A tryptophan on a helix, flanked by isoleucines and phenylalanines, marked the site on the ISAs1 family transposase from Alteromonadales against which a 63-residue minibinder was varied. All structures and binding outcomes described here were computed, and none was measured.

Target sequence: MNGLTLLDHISIIREHRQEWKVTHKLPEILFLAITATIAGAEGWDEISDFGEDNIEWLRKFSDYENGIPSYHTIARVFSAMNPKEFQKAFIAWMNDC

Starting binder sequence: LPLFSPAEMAKAIAKLMELVLRDLADDGDEESREAVEEALRDLRRWMRENLGGDDDDDDDDDQ

The two are predicted to dock like this:
């Protein structure tokens, strides 16, 4: 399975933030958090650190135009996200495998 | 070959939901916590039923 397929599935999760205030795209934040956690990151700060250490790899899958979000931004996005929409996107991805 | 296995992905998502629960403990919003807890329990049941937990053959069906 490639990361582009994962990005396609998570891109349908609805962004609840006003678009004109969004610095980092929701799919980019989700992809960062998932990949960092697979690599062993524990906590939002280690997820952000993983992103900064591996931004060139991440940019193979998405632009990350504004770089890596702070740990505070990552935590806020996940706290505001609908957990059932997140779970639904994951299950749809699994069905495509 | 896939970049990540389904088991790796599911475990990562469960860990991220656990991080959200830790943050919500400070907010005191029980409805938000219950929603994440329910989703996490459903995800873990789905993983057990569909991914098989290779090292753990335990049947946790009384939840």
């Amino acid at each position: 399975m490639n990361g582009l397929t994962l990005l396609d599935h998570i891109s349908i999760i609805r962004e609840h933030r006003q678009e004109w205030k969004v610095t980092h795209k929701l799919p980019e934040i989700l992809f960062l958090a998932i990949t960092a956690t697979i690599a062993g990151a524990e906590g939002w700060d280690e997820i952000s650190d993983f992103g900064e250490d591996n931004i060139e790899w991440l940019r193979k899958f998405s632009d990350y135009e504004n770089g890596i979000p702070s740990y505070h931004t990552i935590a806020r996005v996940f706290s505001a996200m609908n957990p059932k929409e997140f779970q639904k996107a994951f299950i749809a991805w699994m069905n495509d495998c | 070959l896939p970049l990540f296995s389904p088991a790796e992905m599911a475990k990562a998502i469960a860990k991220l939901m656990e991080l959200v629960l830790r943050d919500l403990a400070d907010d005191g919003d029980e409805e938000s916590r219950e929603a994440v807890e329910e989703a996490l329990r459903d995800l873990r049941r789905w993983m057990r039923e569909n991914l098989g937990g290779d090292d753990d053959d335990d049947d946790d069906d009384d939840q």

In the starting model, the binder's first helix laid M9, A12, I13 and L16 across a surface that included target I34, T37, I38, F78, F86 and F90, while binder D23 hydrogen-bonded to the tryptophan, target W44. The second helix rested on target P83, F90 and M94.

The predicted effect of A12E, L16K and L51F was to weaken binding greatly. Binder A12 had lain against target T37 and I38, and L16 against target A33, I34, W44 and F78. The variant could not be placed reliably, possibly because burying charges on this largely nonpolar surface was costly.

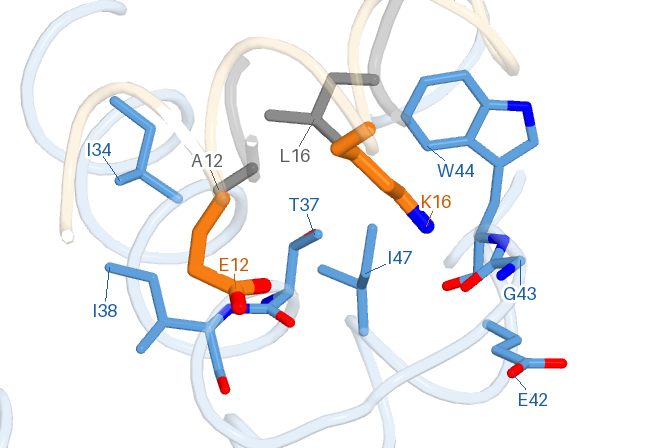
L16K and A12E laid onto the earlier pose near target I34, T37, I38 and W44, with old side chains gray, new ones orange and target residues blue. These views use one predicted model apiece and draw its polar contacts as dashes; the description keeps to bonds found in a majority of the models.

Given D23E, the model expected essentially unaltered binding. The longer glutamate kept the hydrogen bond to target W44 and also packed against it, suggesting that either acid could serve. The starting design was retained.

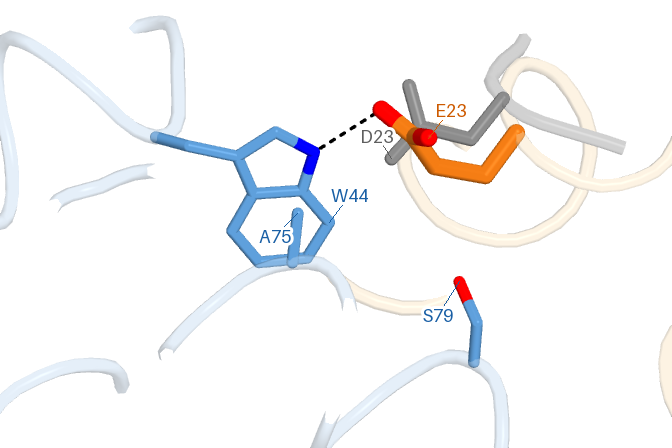
D23E beside target W44, A75 and S79.

The P6W, M9I and A12H variant was predicted to bind far worse. Binder P6 had touched target M94, and M9 had reached target L6, I34, I38, F90 and W93. No dependable pose emerged; crowding at binder position 12 was one possible cause.

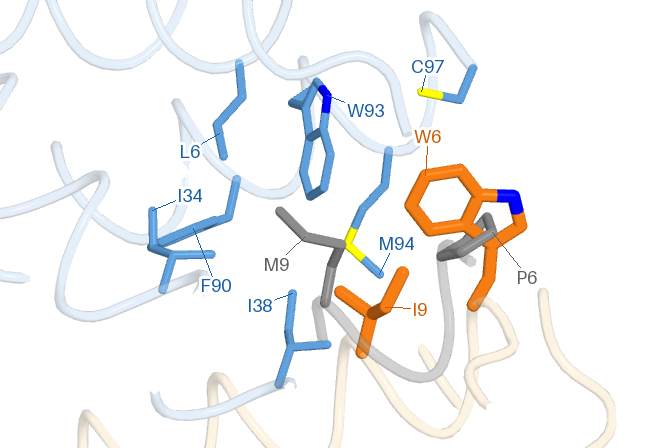
M9I and P6W among target I34, I38, F90, W93 and M94.

Grafting A35E onto the best design so far left its modelled grip about the same. Both side chains merely grazed target P83, and a new contact between binder E38 and target K84 brought no evident benefit.

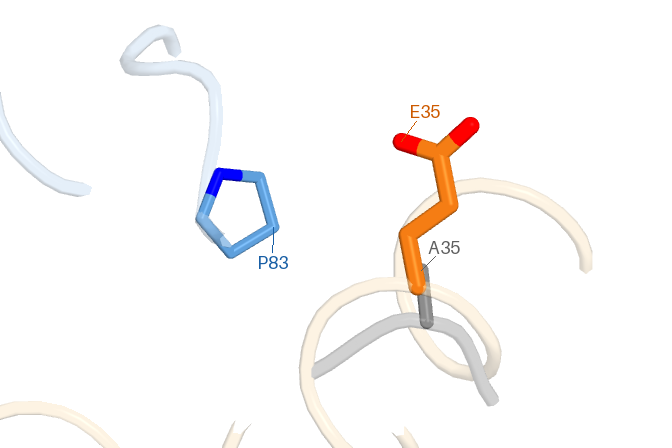
A35E next to target P83.

According to the structural model, A12R, V36I and A39H sharply decreased binding. Binder V36 and A39 had both rested on target P83. All three mutations added bulk and may have held the helices off the target, although no trustworthy complex was available to show this.

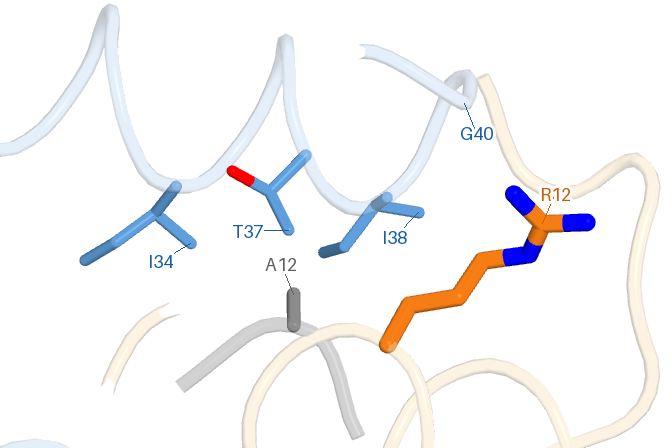
A12R near target I34, T37 and I38.

Our calculations indicated that L1M, L3H, L16F and L51F strongly disfavored complex formation. Binder L3 had shared a backbone hydrogen bond with target M1 and touched target N2, W57 and F61. The variant's placement was uncertain; a rigid ring at binder position 16 may have fitted poorly where leucine had sat.

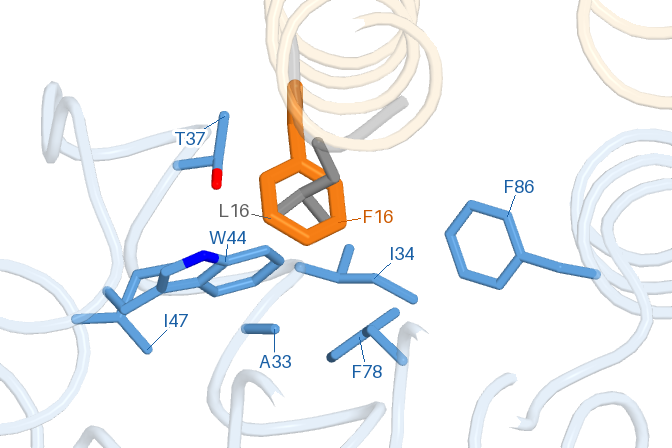
L16F among target A33, I34, W44, F78 and F86.

What I13V, L43W and W46H did to predicted binding was leave it roughly as it was. Binder V13 still met target F86 and F90, whereas W43 shifted to target Q87 and I91, and H46 to target I91. These contacts may have offset those lost at target F90 and M94.

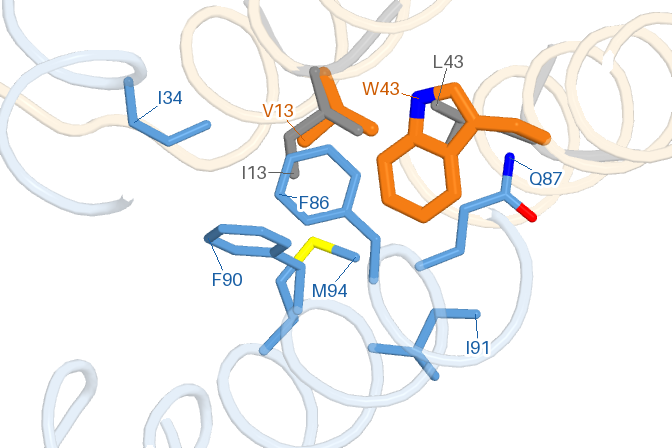
I13V and L43W with target F86, Q87, F90 and I91.

With P6K, the model expected little change in binding. The lysine preserved the packing against target M94 and hydrogen-bonded to its backbone, but an exposed bond of this kind competes with water and may have been worth little.

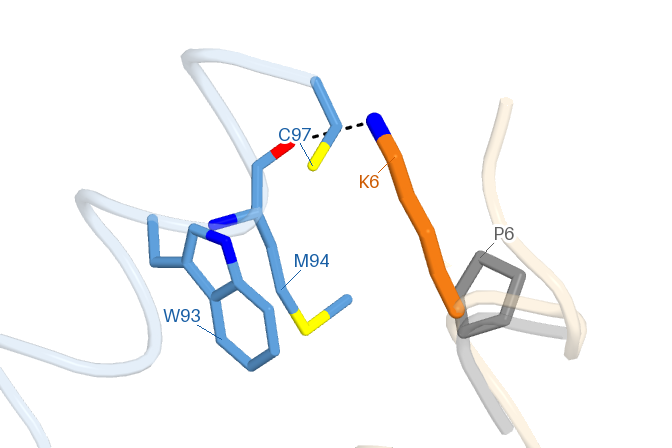
P6K beside target W93, M94 and C97.

The E8M, L16M and D23E variant bound worse in the prediction. Binder M16 gained target F86 but lost W44, and binder M8 only brushed target I38. Since D23E alone had been neutral, poorer packing at position 16 was a plausible cause.

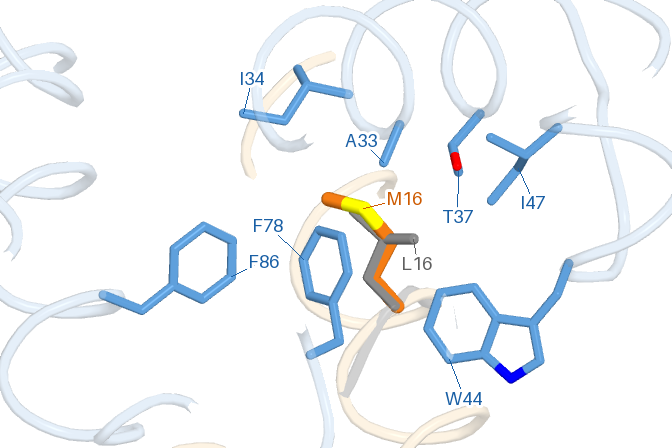
L16M among target A33, I34, W44, F78 and F86.

Adding P2L, A12L, I13V and L51Q to the best design so far greatly loosened its computed grip, leaving no credible pose. I13V had been tolerated in another combination. Even a nonpolar replacement for binder A12 had now accompanied a large loss, suggesting limited room against target T37 and I38.

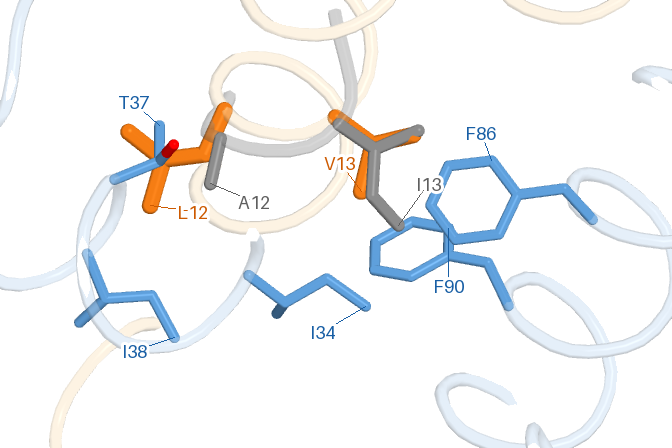
I13V and A12L near target T37, I38, F86 and F90.

In the structural model, L16N, D23V and E38R decreased binding. Binder N16 hydrogen-bonded to target T37 but, of leucine's partners, kept only target F78, and binder V23 could not hydrogen-bond to target W44. The new polar contact apparently did not repay these losses.

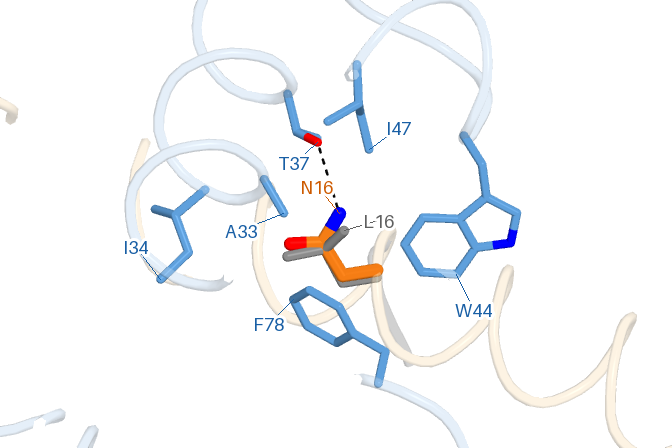
L16N with target A33, I34, T37, W44 and F78.

Calculations indicated that E8M alone was about neutral toward complex formation. Methionine lay against target I38 as glutamate had. This pointed further to L16M in the earlier loss with E8M and D23E, though a combined effect remained possible.

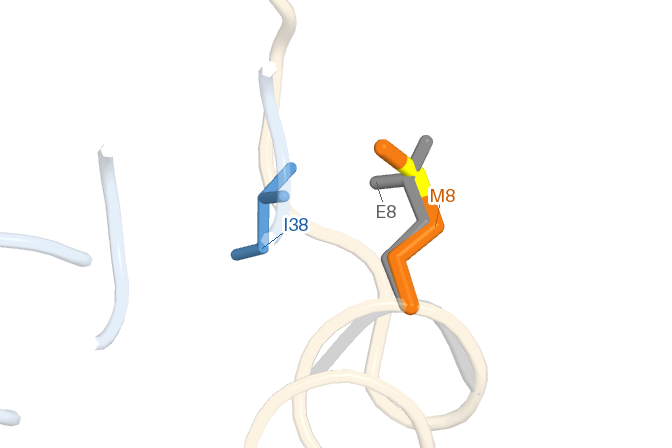
E8M beside target I38.

The computed effect of L3V, V20N and L43Q was to leave binding much as it was. Binder V3 gave up the contacts with target M1, N2, W57 and F61, while N20 hydrogen-bonded to the backbone of target F78, and Q43 to target Q87. Either the new bonds compensated or the lost contacts mattered little.

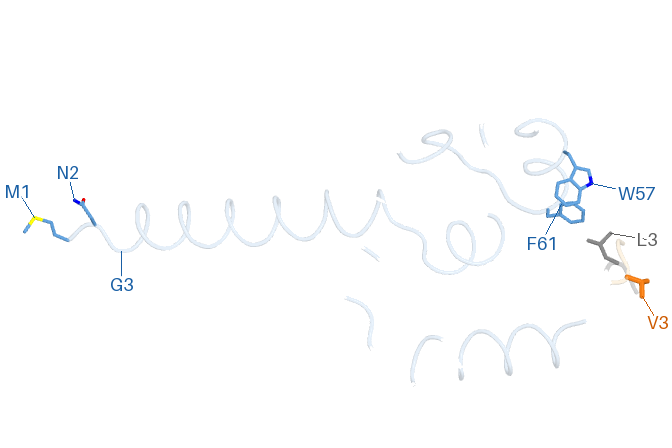
L3V near target M1, N2, W57 and F61.

Given P6K, M9A, M17F and V20T, the model expected improved binding, and this variant became the best design so far. Binder K6 bonded to the backbone of target M94 and reached C97, while binder F17 added target P83 to the existing contact with F86. The smaller A9 kept only target F90 and W93, and T20 only target F78. Broader packing by the aromatic ring may have helped, but only P6K had been tested alone, without benefit.

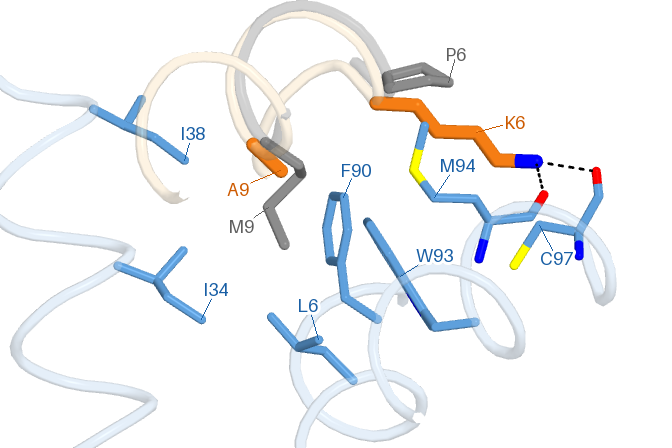
M9A and P6K among target F90, W93, M94 and C97.

The L1F, L16V and A35F variant of this new design was predicted to bind worse. Binder F1 made no lasting contact, and F35 stayed on target P83. The shorter V16 no longer reached target I34, again suggesting that leucine fitted this pocket better.

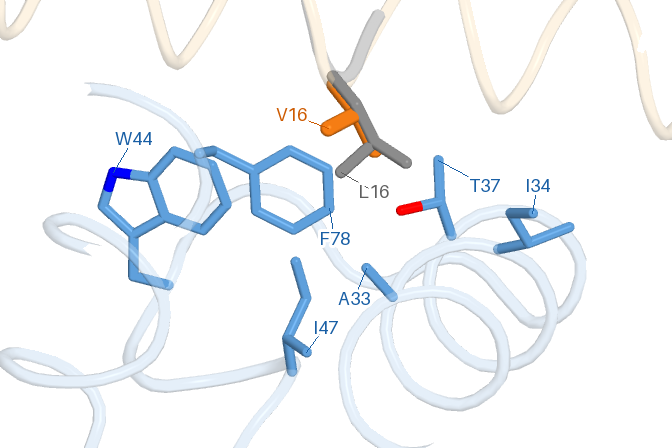
L16V among target A33, I34, W44 and F78.

Grafting K6G, A12K and L19I onto the best design so far severely loosened its predicted grip. Binder K6 had engaged target M94 and C97, A12 target T37, and L19 target G43 and W44. Without a reliable pose the causes stayed unresolved, but the loss matched every earlier enlargement of A12.

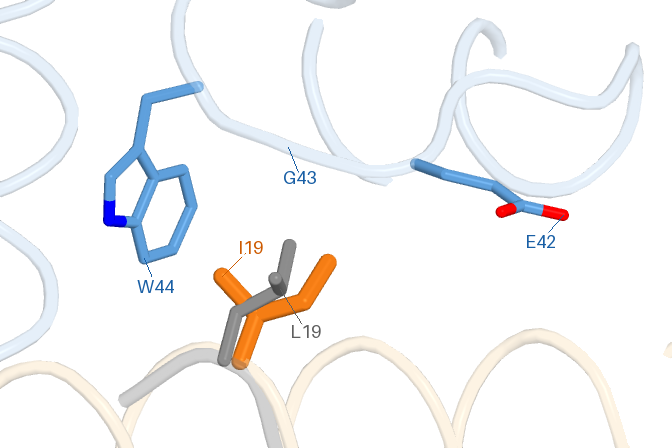
L19I beside target E42, G43 and W44.

According to the model, E8R increased binding, and it was carried forward. Arginine packed against target I38 as glutamate had, while binder L16 gained target F86 and binder L3 lost target F61. These contacts did not clearly explain the gain; a positive charge may have better suited a target region bearing acidic residues such as E42.

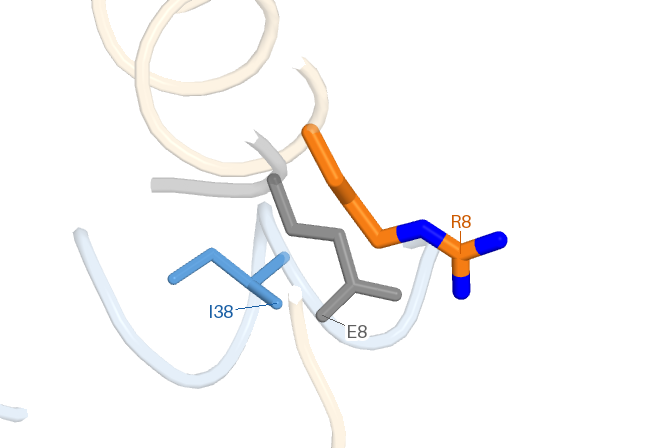
E8R next to target I38.

Our calculations indicated that L1S, A35E and L43Q favored complex formation, and all three were kept. Binder S1 had no persistent partner, and E35 remained on target P83. Binder Q43 retained target F90 and hydrogen-bonded to target Q87, as paired amides can. In an earlier, neutral variant it had made that bond without touching F90, so doing both may have mattered, although its contribution was not isolated.

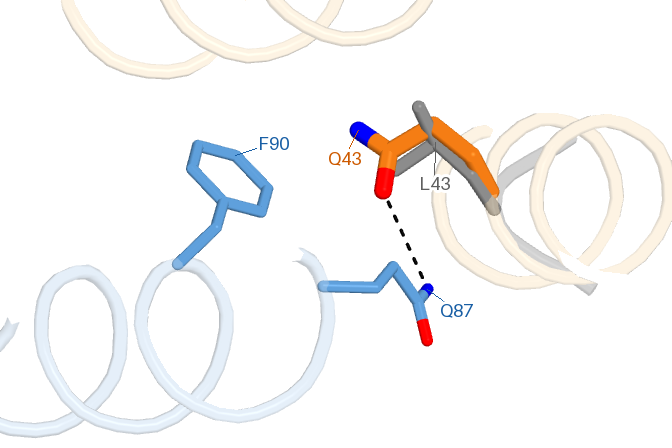
L43Q with target Q87 and F90.

What K11L did to modelled binding was leave it nearly unchanged, and it was not adopted. Neither side chain held a stable contact with the target. Elsewhere, binder A9 regained target F90, while binder R8 lost a hydrogen bond to the backbone of target I38.

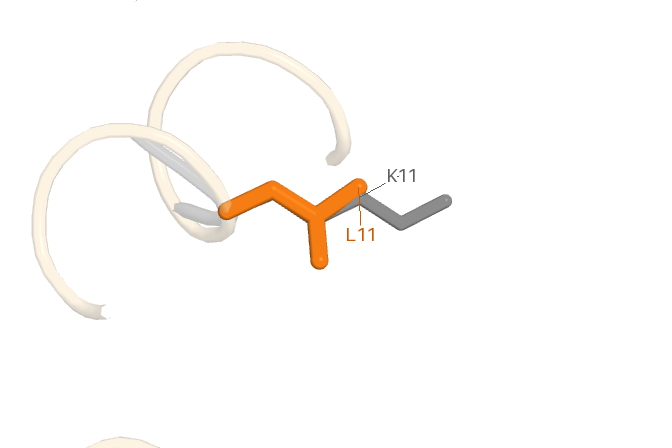
K11L, with no target residue close enough to be drawn.

The best design overall carried L1S, P6K, E8R, M9A, M17F, V20T, A35E and L43Q. Its interface was modelled with confidence, and it was predicted to bind far better than the starting design.

Final binder sequence: SPLFSKARAAKAIAKLFELTLRDLADDGDEESREEVEEALRDQRRWMRENLGGDDDDDDDDDQ

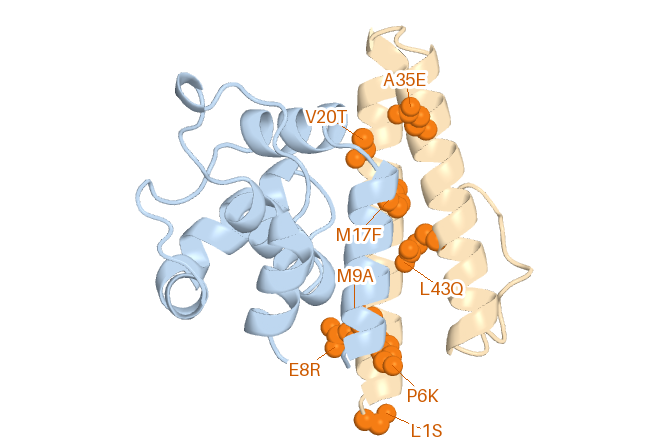
The whole final complex, with the target pale blue, the binder pale orange and side chains that differ from the start as orange spheres.

Overall, the predictions favored a first helix with alanine at position 12 against target T37 and I38, and leucine at 16 among target A33, I34, W44, F78 and F86. Around these, they favored an aliphatic residue at binder position 13 on target F86 and F90, and an acid at 23 bonded to target W44, with binder L19 packed alongside. Arginine at 8, by target I38, was the only mutation that improved predicted binding on its own. Lysine at 6 by target M94, alanine at 9, phenylalanine at 17 over target P83 and F86, threonine at 20, and glutamine at 43 facing target Q87 were favored only within combinations. The predictions argued against enlarging binder A12, or making L16 charged, polar, aromatic, shorter or more flexible, although those mutations were always tested alongside others.